Researcher: A phenylalanine on a target helix stands out at this site, with several binder side chains gathered around its ring. The target is an LRAT domain-containing protein from Rheinheimera, and the design is a 63-residue minibinder.

Target: MVKLSEVPLGALVVCEIFHLFEHTGIYIGEGQIVELQGTGLVRSVSVARFMDNRSGEELMVACDSRGNPIGNTAAAERAASQIFTYQTYDLISNNCHRFCCNCLSGRHWPVTSFFDLRQVLEQQLGHKILFKTIQTEPNCFR

Starting binder: DEEERRRETAIALLYALARLRDKYEELFESGKISKAEYRELIKSLLRIASAILDAAGMIPEFF

The predicted pose of the binder on its target:
Amino acid sequence: MVKLSEVPLGALVVCEIFHLFEHTGIYIGEGQIVELQGTGLVRSVSVARFMDNRSGEELMVACDSRGNPIGNTAAAERAASQIFTYQTYDLISNNCHRFCCNCLSGRHWPVTSFFDLRQVLEQQLGHKILFKTIQTEPNCFR
Amino acid sequence: DEEERRRETAIALLYALARLRDKYEELFESGKISKAEYRELIKSLLRIASAILDAAGMIPEFF
Repeated sequence: MVKLSEVPLGALVVCEIFHLFEHTGIYIGEGQIVELQGTGLVRSVSVARFMDNRSGEELMVACDSRGNPIGNTAAAERAASQIFTYQTYDLISNNCHRFCCNCLSGRHWPVTSFFDLRQVLEQQLGHKILFKTIQTEPNCFR
Repeated sequence: DEEERRRETAIALLYALARLRDKYEELFESGKISKAEYRELIKSLLRIASAILDAAGMIPEFF
């Protein structure tokens, strides 16, 4: 498990929808995630908002083979620069994974699935990616 | 009501597709299908799921 304070700028974050879909976004610090949302809005949302109305109970972050979250400052900048823009949302041809891939790689790849996204990123990084749960609850009352 | 029943049916169908995706992943990881075959099966599954979600009006709400 990883603390939110350990998640670097530009990290790829993931939650689940209906146990069938992954929903991805780019962490830009201070508890904020940039996503291409299903209405077509590119928006910045809190962790809670990113997970709201989605079936997954866990937020995860992409990590290297040693379990350390992977940062990408350029990806954070590209994501932030697109906040409040609109794109036509399409689950196949222009979805959250494609948005994240463009931010992370700086290129436009024909990404459809979460598997496609992982393949492009692993090729770019030269290593496998692991996903670890982010601790999102305060532990001061436990 | 009728809208709630449609959404429940859509969700049930999506969970069935989730079981199918799990099977495709198992076949891929065991080497019984290639990476290219796996990618095409996943895309086909996602096209079906997309149609179900569109018919139920669920994309803006959950994605």

Modeller: Every structure and every shift in binding discussed here is a computed prediction, not an experimental observation.

Researcher: Binder Ile59, in helix 3, rests against target Gly38, Tyr89 and Leu91. What does Ile59Met do?

Modeller: It is expected to hurt. Methionine keeps only Leu91, and binder Met58 loses target Phe18. Branched isoleucine probably fits this patch better.

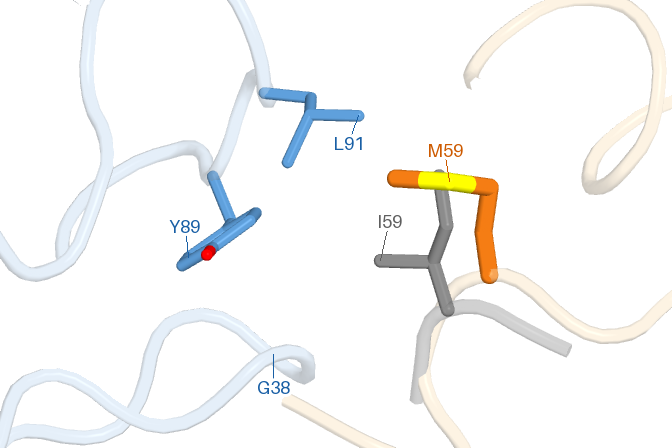
Ile59Met beside target Gly38, Tyr89 and Leu91, with the old side chain gray, the new one orange and target residues blue. These views use one predicted model apiece and draw its polar contacts as dashes; the text follows the consensus of the predictions, so the two can differ.

Researcher: What about Ser50Gln in helix 2, where serine touches target Leu91?

Modeller: That is expected to help, and this candidate becomes the parent, the design that further changes build on. Glutamine still touches Leu91 and adds a hydrogen bond to its backbone. The longer polar reach seems to outweigh some packing lost elsewhere.

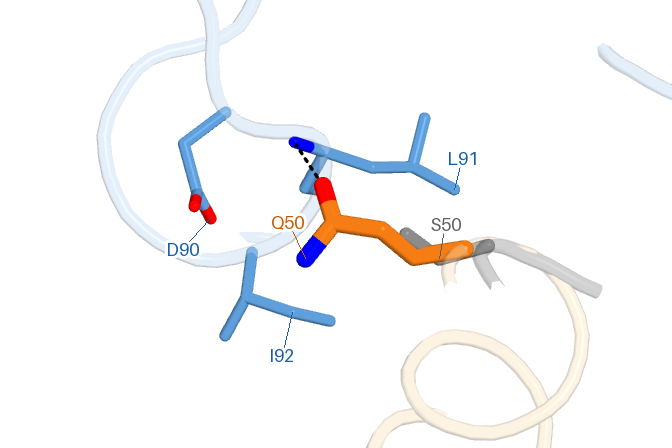
Ser50Gln with target Asp90, Leu91 and Ile92.

Researcher: And Asp54Glu? That helix 2 aspartate has no lasting contact with the target.

Modeller: The change is expected to hurt. Glutamate has none either, so the contacts don't explain the result.

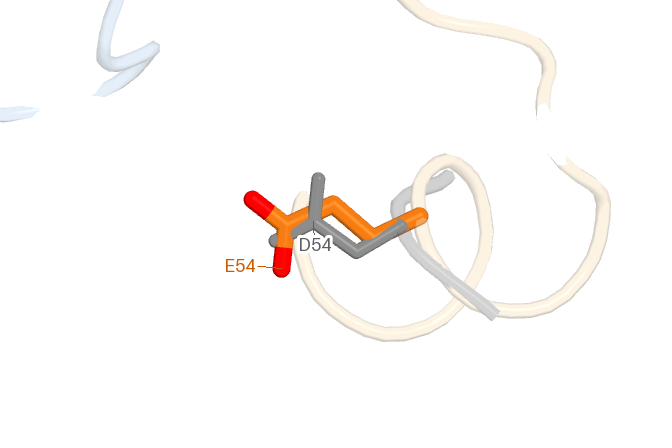
Asp54Glu, with no target residue near enough to show.

Researcher: Ala18Ile in helix 1 comes with Tyr38Val in helix 2. The alanine touches target Leu20, and the tyrosine meets that helical phenylalanine, Phe115.

Modeller: Together they are expected to help, and both pass into the parent. Isoleucine reaches target Phe21 as well as Leu20, while valine keeps Phe115. Binder Glu25 gains contact with Phe115 and a salt bridge to target Arg118, and binder Arg39 gains a hydrogen bond to the backbone of target Pro110. Redistributing bulk may seat the helices better, though neither change can take the credit alone.

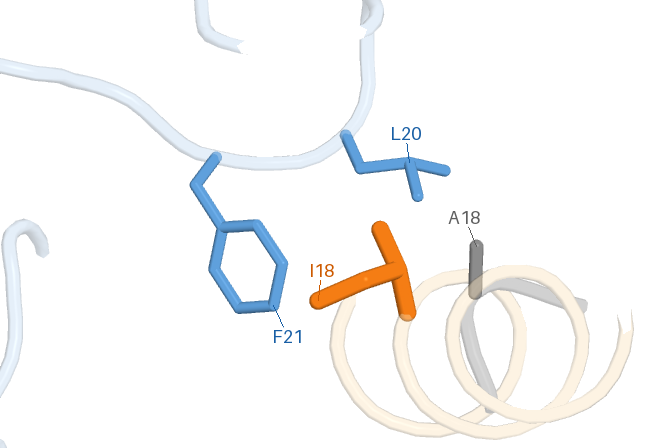
Ala18Ile with target Leu20 and Phe21.

Researcher: In helix 1, Arg21 forms a salt bridge with target Glu22, and Phe28 lies against target Phe115. How do Arg21Lys and Phe28Tyr fare?

Modeller: The pair is expected to hurt badly. Both new residues keep those partners, but binder Glu25 loses its bridge to target Arg118, and binder Glu61 its backbone hydrogen bond to target Asn53. That suggests a wider shift, without showing which change causes it.

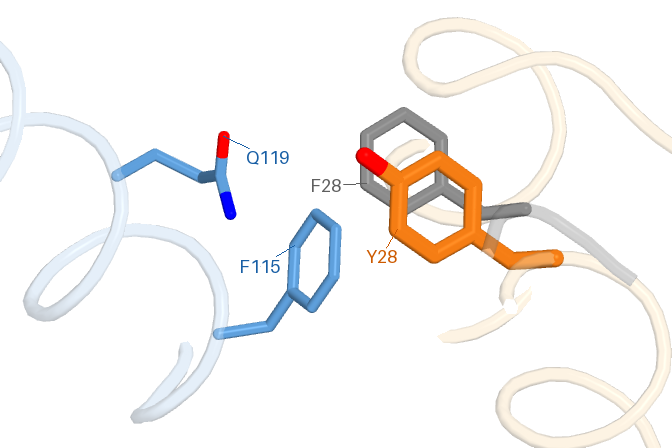
Phe28Tyr with target Phe115 and Gln119.

Researcher: Suppose Arg21Lys, at that Glu22 bridge, comes with Leu45Ile, where the helix 2 leucine has no steady target partner?

Modeller: This too is expected to hurt greatly. Neither new residue holds a target contact, and binder Glu25 lets go of target Phe115 and Arg118. Suspicion falls on the lysine, which both candidates share.

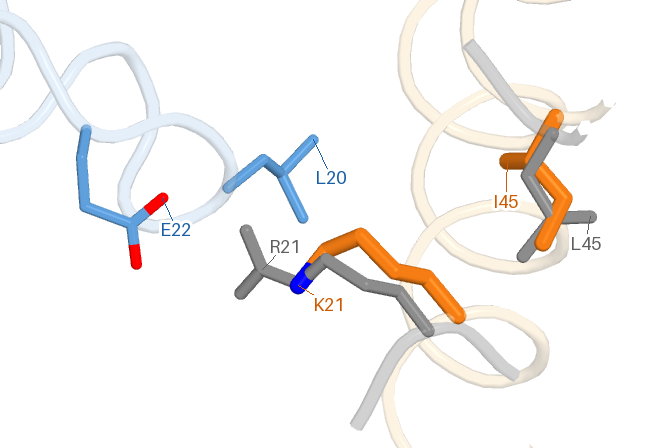
Arg21Lys and Leu45Ile with target Leu20 and Glu22.

Researcher: What of Lys35Glu with Val38Phe? In helix 2, the lysine touches target Gln119 and the valine target Phe115.

Modeller: They are expected to hurt. Glutamate only grazes Phe115 and Gln119. The new phenylalanine keeps Phe115, but binder Ile18 loses target Phe21, and binder Glu25 again loses its partners. The reversed charge, the larger ring or both could be responsible.

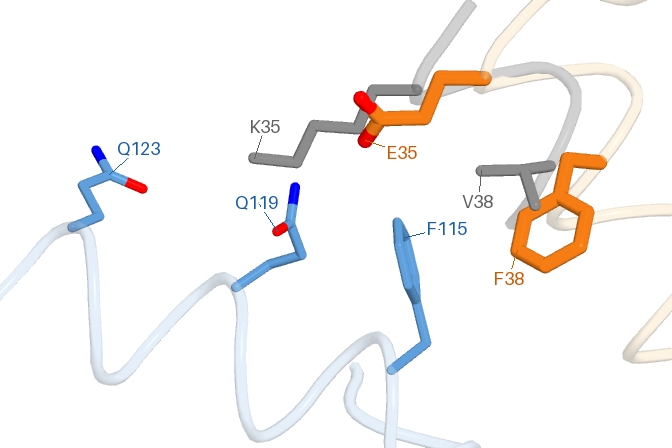
Lys35Glu and Val38Phe with target Phe115, Gln119 and Gln123.

Researcher: Ala49 in helix 2 sits against target Phe21. What happens with Ala49Gly?

Modeller: It is expected to hurt severely. No reliable bound arrangement emerges, so there are no new contacts to read. Glycine removes the methyl group facing Phe21 and tends to destabilize helices, and either effect may matter.

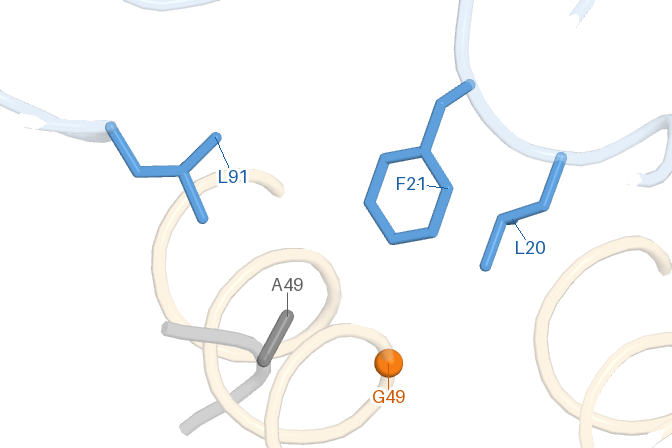
Ala49Gly with target Leu20, Phe21 and Leu91.

Researcher: Take Arg39Lys with Met58Leu. The helix 2 arginine bridges to target Asp116, bonds to the Pro110 backbone and touches Phe115. The helix 3 methionine touches target Phe18.

Modeller: That combination is expected to hurt. Lysine retains only Phe115, and leucine finds no steady partner. Both replacements may lack the necessary reach, but their effects can't be separated.

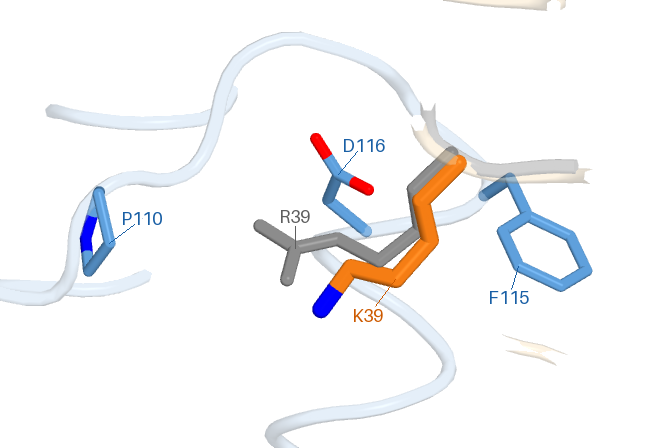
Arg39Lys with target Pro110, Phe115 and Asp116.

Researcher: What about Arg21Lys alone, at the salt bridge to target Glu22?

Modeller: By itself it is expected to hurt badly, which could account for both earlier pairs containing it. Lysine scarcely reaches Glu22 here, and the bridge from binder Glu25 to target Arg118 disappears, as it does in those pairs. Arginine's longer reach and broad charged tip probably help position helix 1 in a way that charge alone cannot.

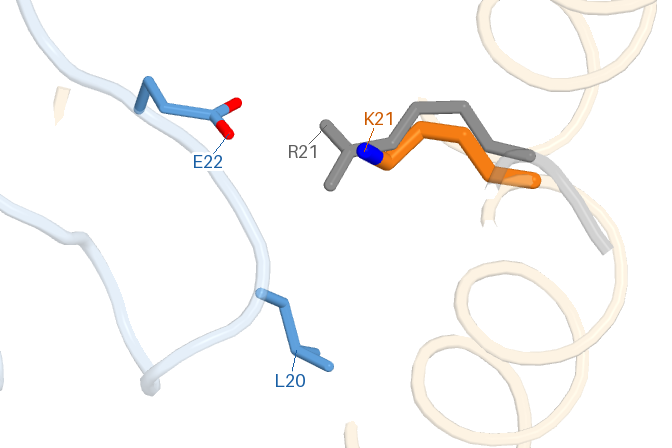
Arg21Lys with target Leu20 and Glu22.

Researcher: Ile42 in helix 2 also leans on target Phe115. How does Ile42Leu compare?

Modeller: The swap is expected to hurt. Leucine keeps Phe115, and contacts even appear elsewhere, so they offer no explanation. Side-chain shape may matter here.

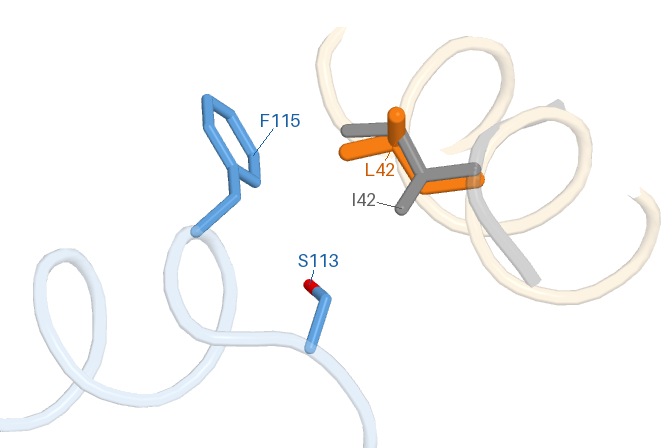
Ile42Leu with target Ser113 and Phe115.

Researcher: In helix 3, the backbones of Glu61 and Phe62 bond to target Asn53 and Arg54 respectively, and Phe62 touches target Phe18 and Asn53. What do Glu61Asn and Phe62Gln do?

Modeller: They are expected to hurt a great deal. Asparagine moves its backbone bond to target Gln37 and touches Thr39, while glutamine keeps only Phe18. Binder Ile59 loses target Gly38 and Tyr89, and binder Gln50 its bond to target Leu91. The binder's C-terminal end appears to slip from its seat.

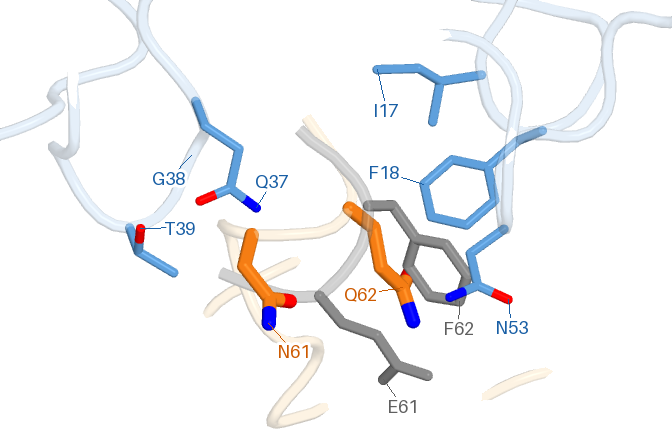
Glu61Asn and Phe62Gln with target Phe18, Gln37, Thr39 and Asn53.

Researcher: And Val38Phe on its own, where valine meets target Phe115?

Modeller: It is expected to hurt. The ring still meets Phe115, but despite some gains elsewhere, binder Tyr15 loses target Leu20, Ile18 loses target Phe21, and Arg21 loses its bridge to target Glu22. A bulky residue here probably disturbs how helix 1 sits.

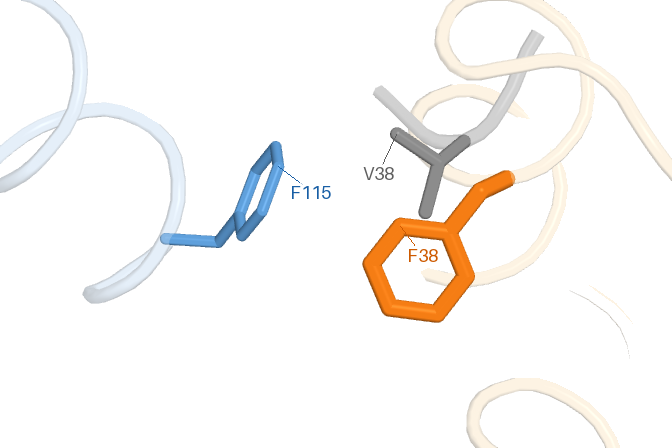
Val38Phe with target Phe115.

Researcher: Consider Leu53Lys with Met58Trp. The helix 2 leucine just brushes target Phe21 and Leu91, and the methionine rests on target Phe18.

Modeller: These are expected to hurt severely, and the binder cannot be placed with confidence. A charge beside hydrophobic residues, an oversized ring or both might be the cause.

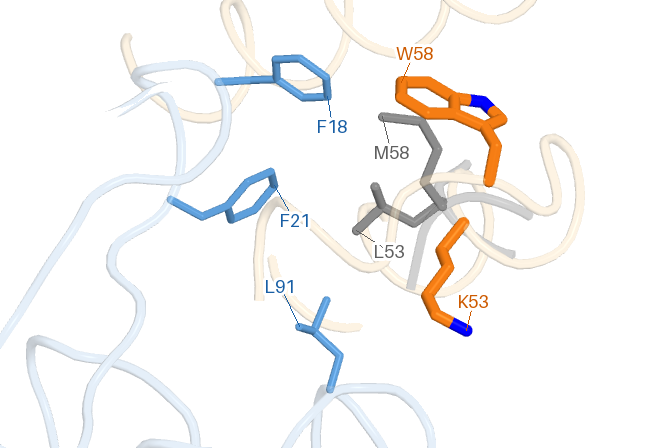
Leu53Lys and Met58Trp laid onto the parent's pose, with target Phe18, Phe21 and Leu91.

Researcher: What does Phe28Tyr do alone, at its contact with target Phe115?

Modeller: It is expected to make little difference, so the parent keeps phenylalanine. Tyrosine holds the same contact, suggesting there is room for its hydroxyl.

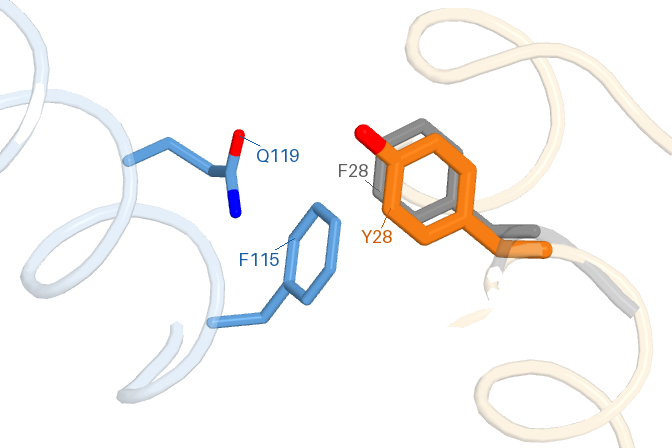
Phe28Tyr with target Phe115 and Gln119.

Researcher: How about Glu61Asp, where the glutamate's backbone bonds to target Asn53?

Modeller: Shortening that side chain is expected to hurt greatly. Aspartate hardly meets Asn53, and binder Met58, Ile59 and Phe62 lose target Phe18, Gly38 and Asn53 respectively. Aspartate suits helices less well than glutamate and may distort this stretch of backbone.

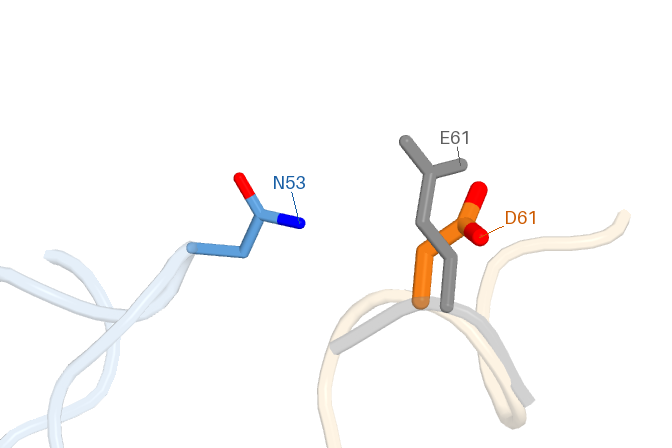
Glu61Asp with target Asn53.

Researcher: And Ile59Lys? In the parent, isoleucine lies against target Gly38 and Tyr89.

Modeller: Lysine is expected to hurt badly. It makes no lasting contact, binder Ala49 loses target Phe21, and binder Gln50 and Pro60 lose their hydrogen bonds to target Leu91 and Gln37. Like methionine, it is unbranched and flexible, and its charge probably worsens the mismatch.

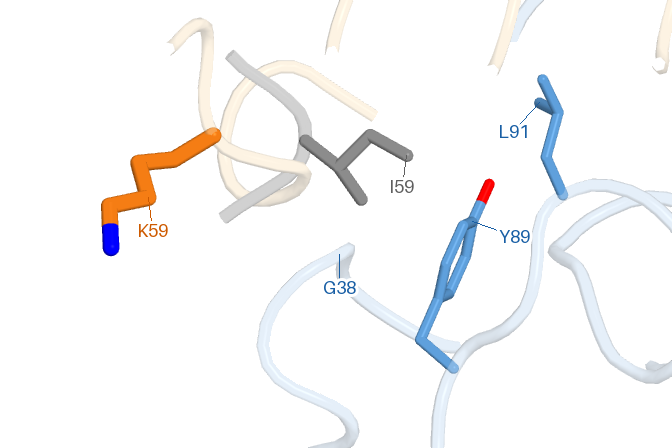
Ile59Lys with target Gly38, Tyr89 and Leu91.

Researcher: Which candidate comes out best overall?

Modeller: The one carrying Ser50Gln, Ala18Ile and Tyr38Val. Together these are expected to help greatly relative to the start, and the interface is predicted with confidence.

Final binder: DEEERRRETAIALLYALIRLRDKYEELFESGKISKAEVRELIKSLLRIAQAILDAAGMIPEFF

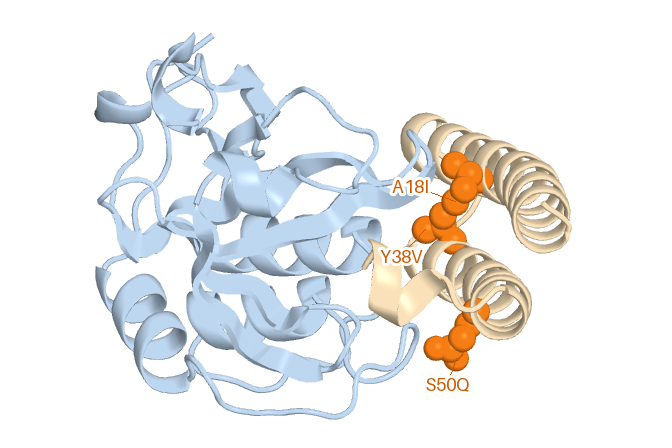
The final complex, with the target pale blue, the binder pale orange and the side chains changed by Ala18Ile, Tyr38Val and Ser50Gln as orange spheres.

Researcher: So what does this target want from a binder?

Modeller: The predictions favor closely fitted hydrophobic side chains around its phenylalanines. Binder Ile11, Met58 and Phe62 cover target Phe18, while binder Leu14, Tyr15, Ile18 and Ala49 cover target Leu20 and Phe21. Around target Phe115, they favor valine over phenylalanine at binder position 38 and isoleucine over leucine at 42, with either phenylalanine or tyrosine at 28.

They also favor long polar side chains: binder Arg21 for target Glu22, Glu25 for target Arg118, Arg39 for target Asp116, and Gln50 for the backbone of target Leu91. At the binder's C-terminal end, they favor branched Ile59 and Glu61, in a stretch whose backbone bonds to target Gln37, Gly38, Asn53 and Arg54. There binder Phe63 nestles among target Ile17, Phe21, Tyr89 and Leu91.

The predictions argue most strongly against lysine at binder position 21 or 59, glycine at 49 and aspartate at 61, along with the pairs Glu61Asn with Phe62Gln and Leu53Lys with Met58Trp. Even swaps that preserve charge can be expected to hurt, so length and shape deserve as much care as chemical class.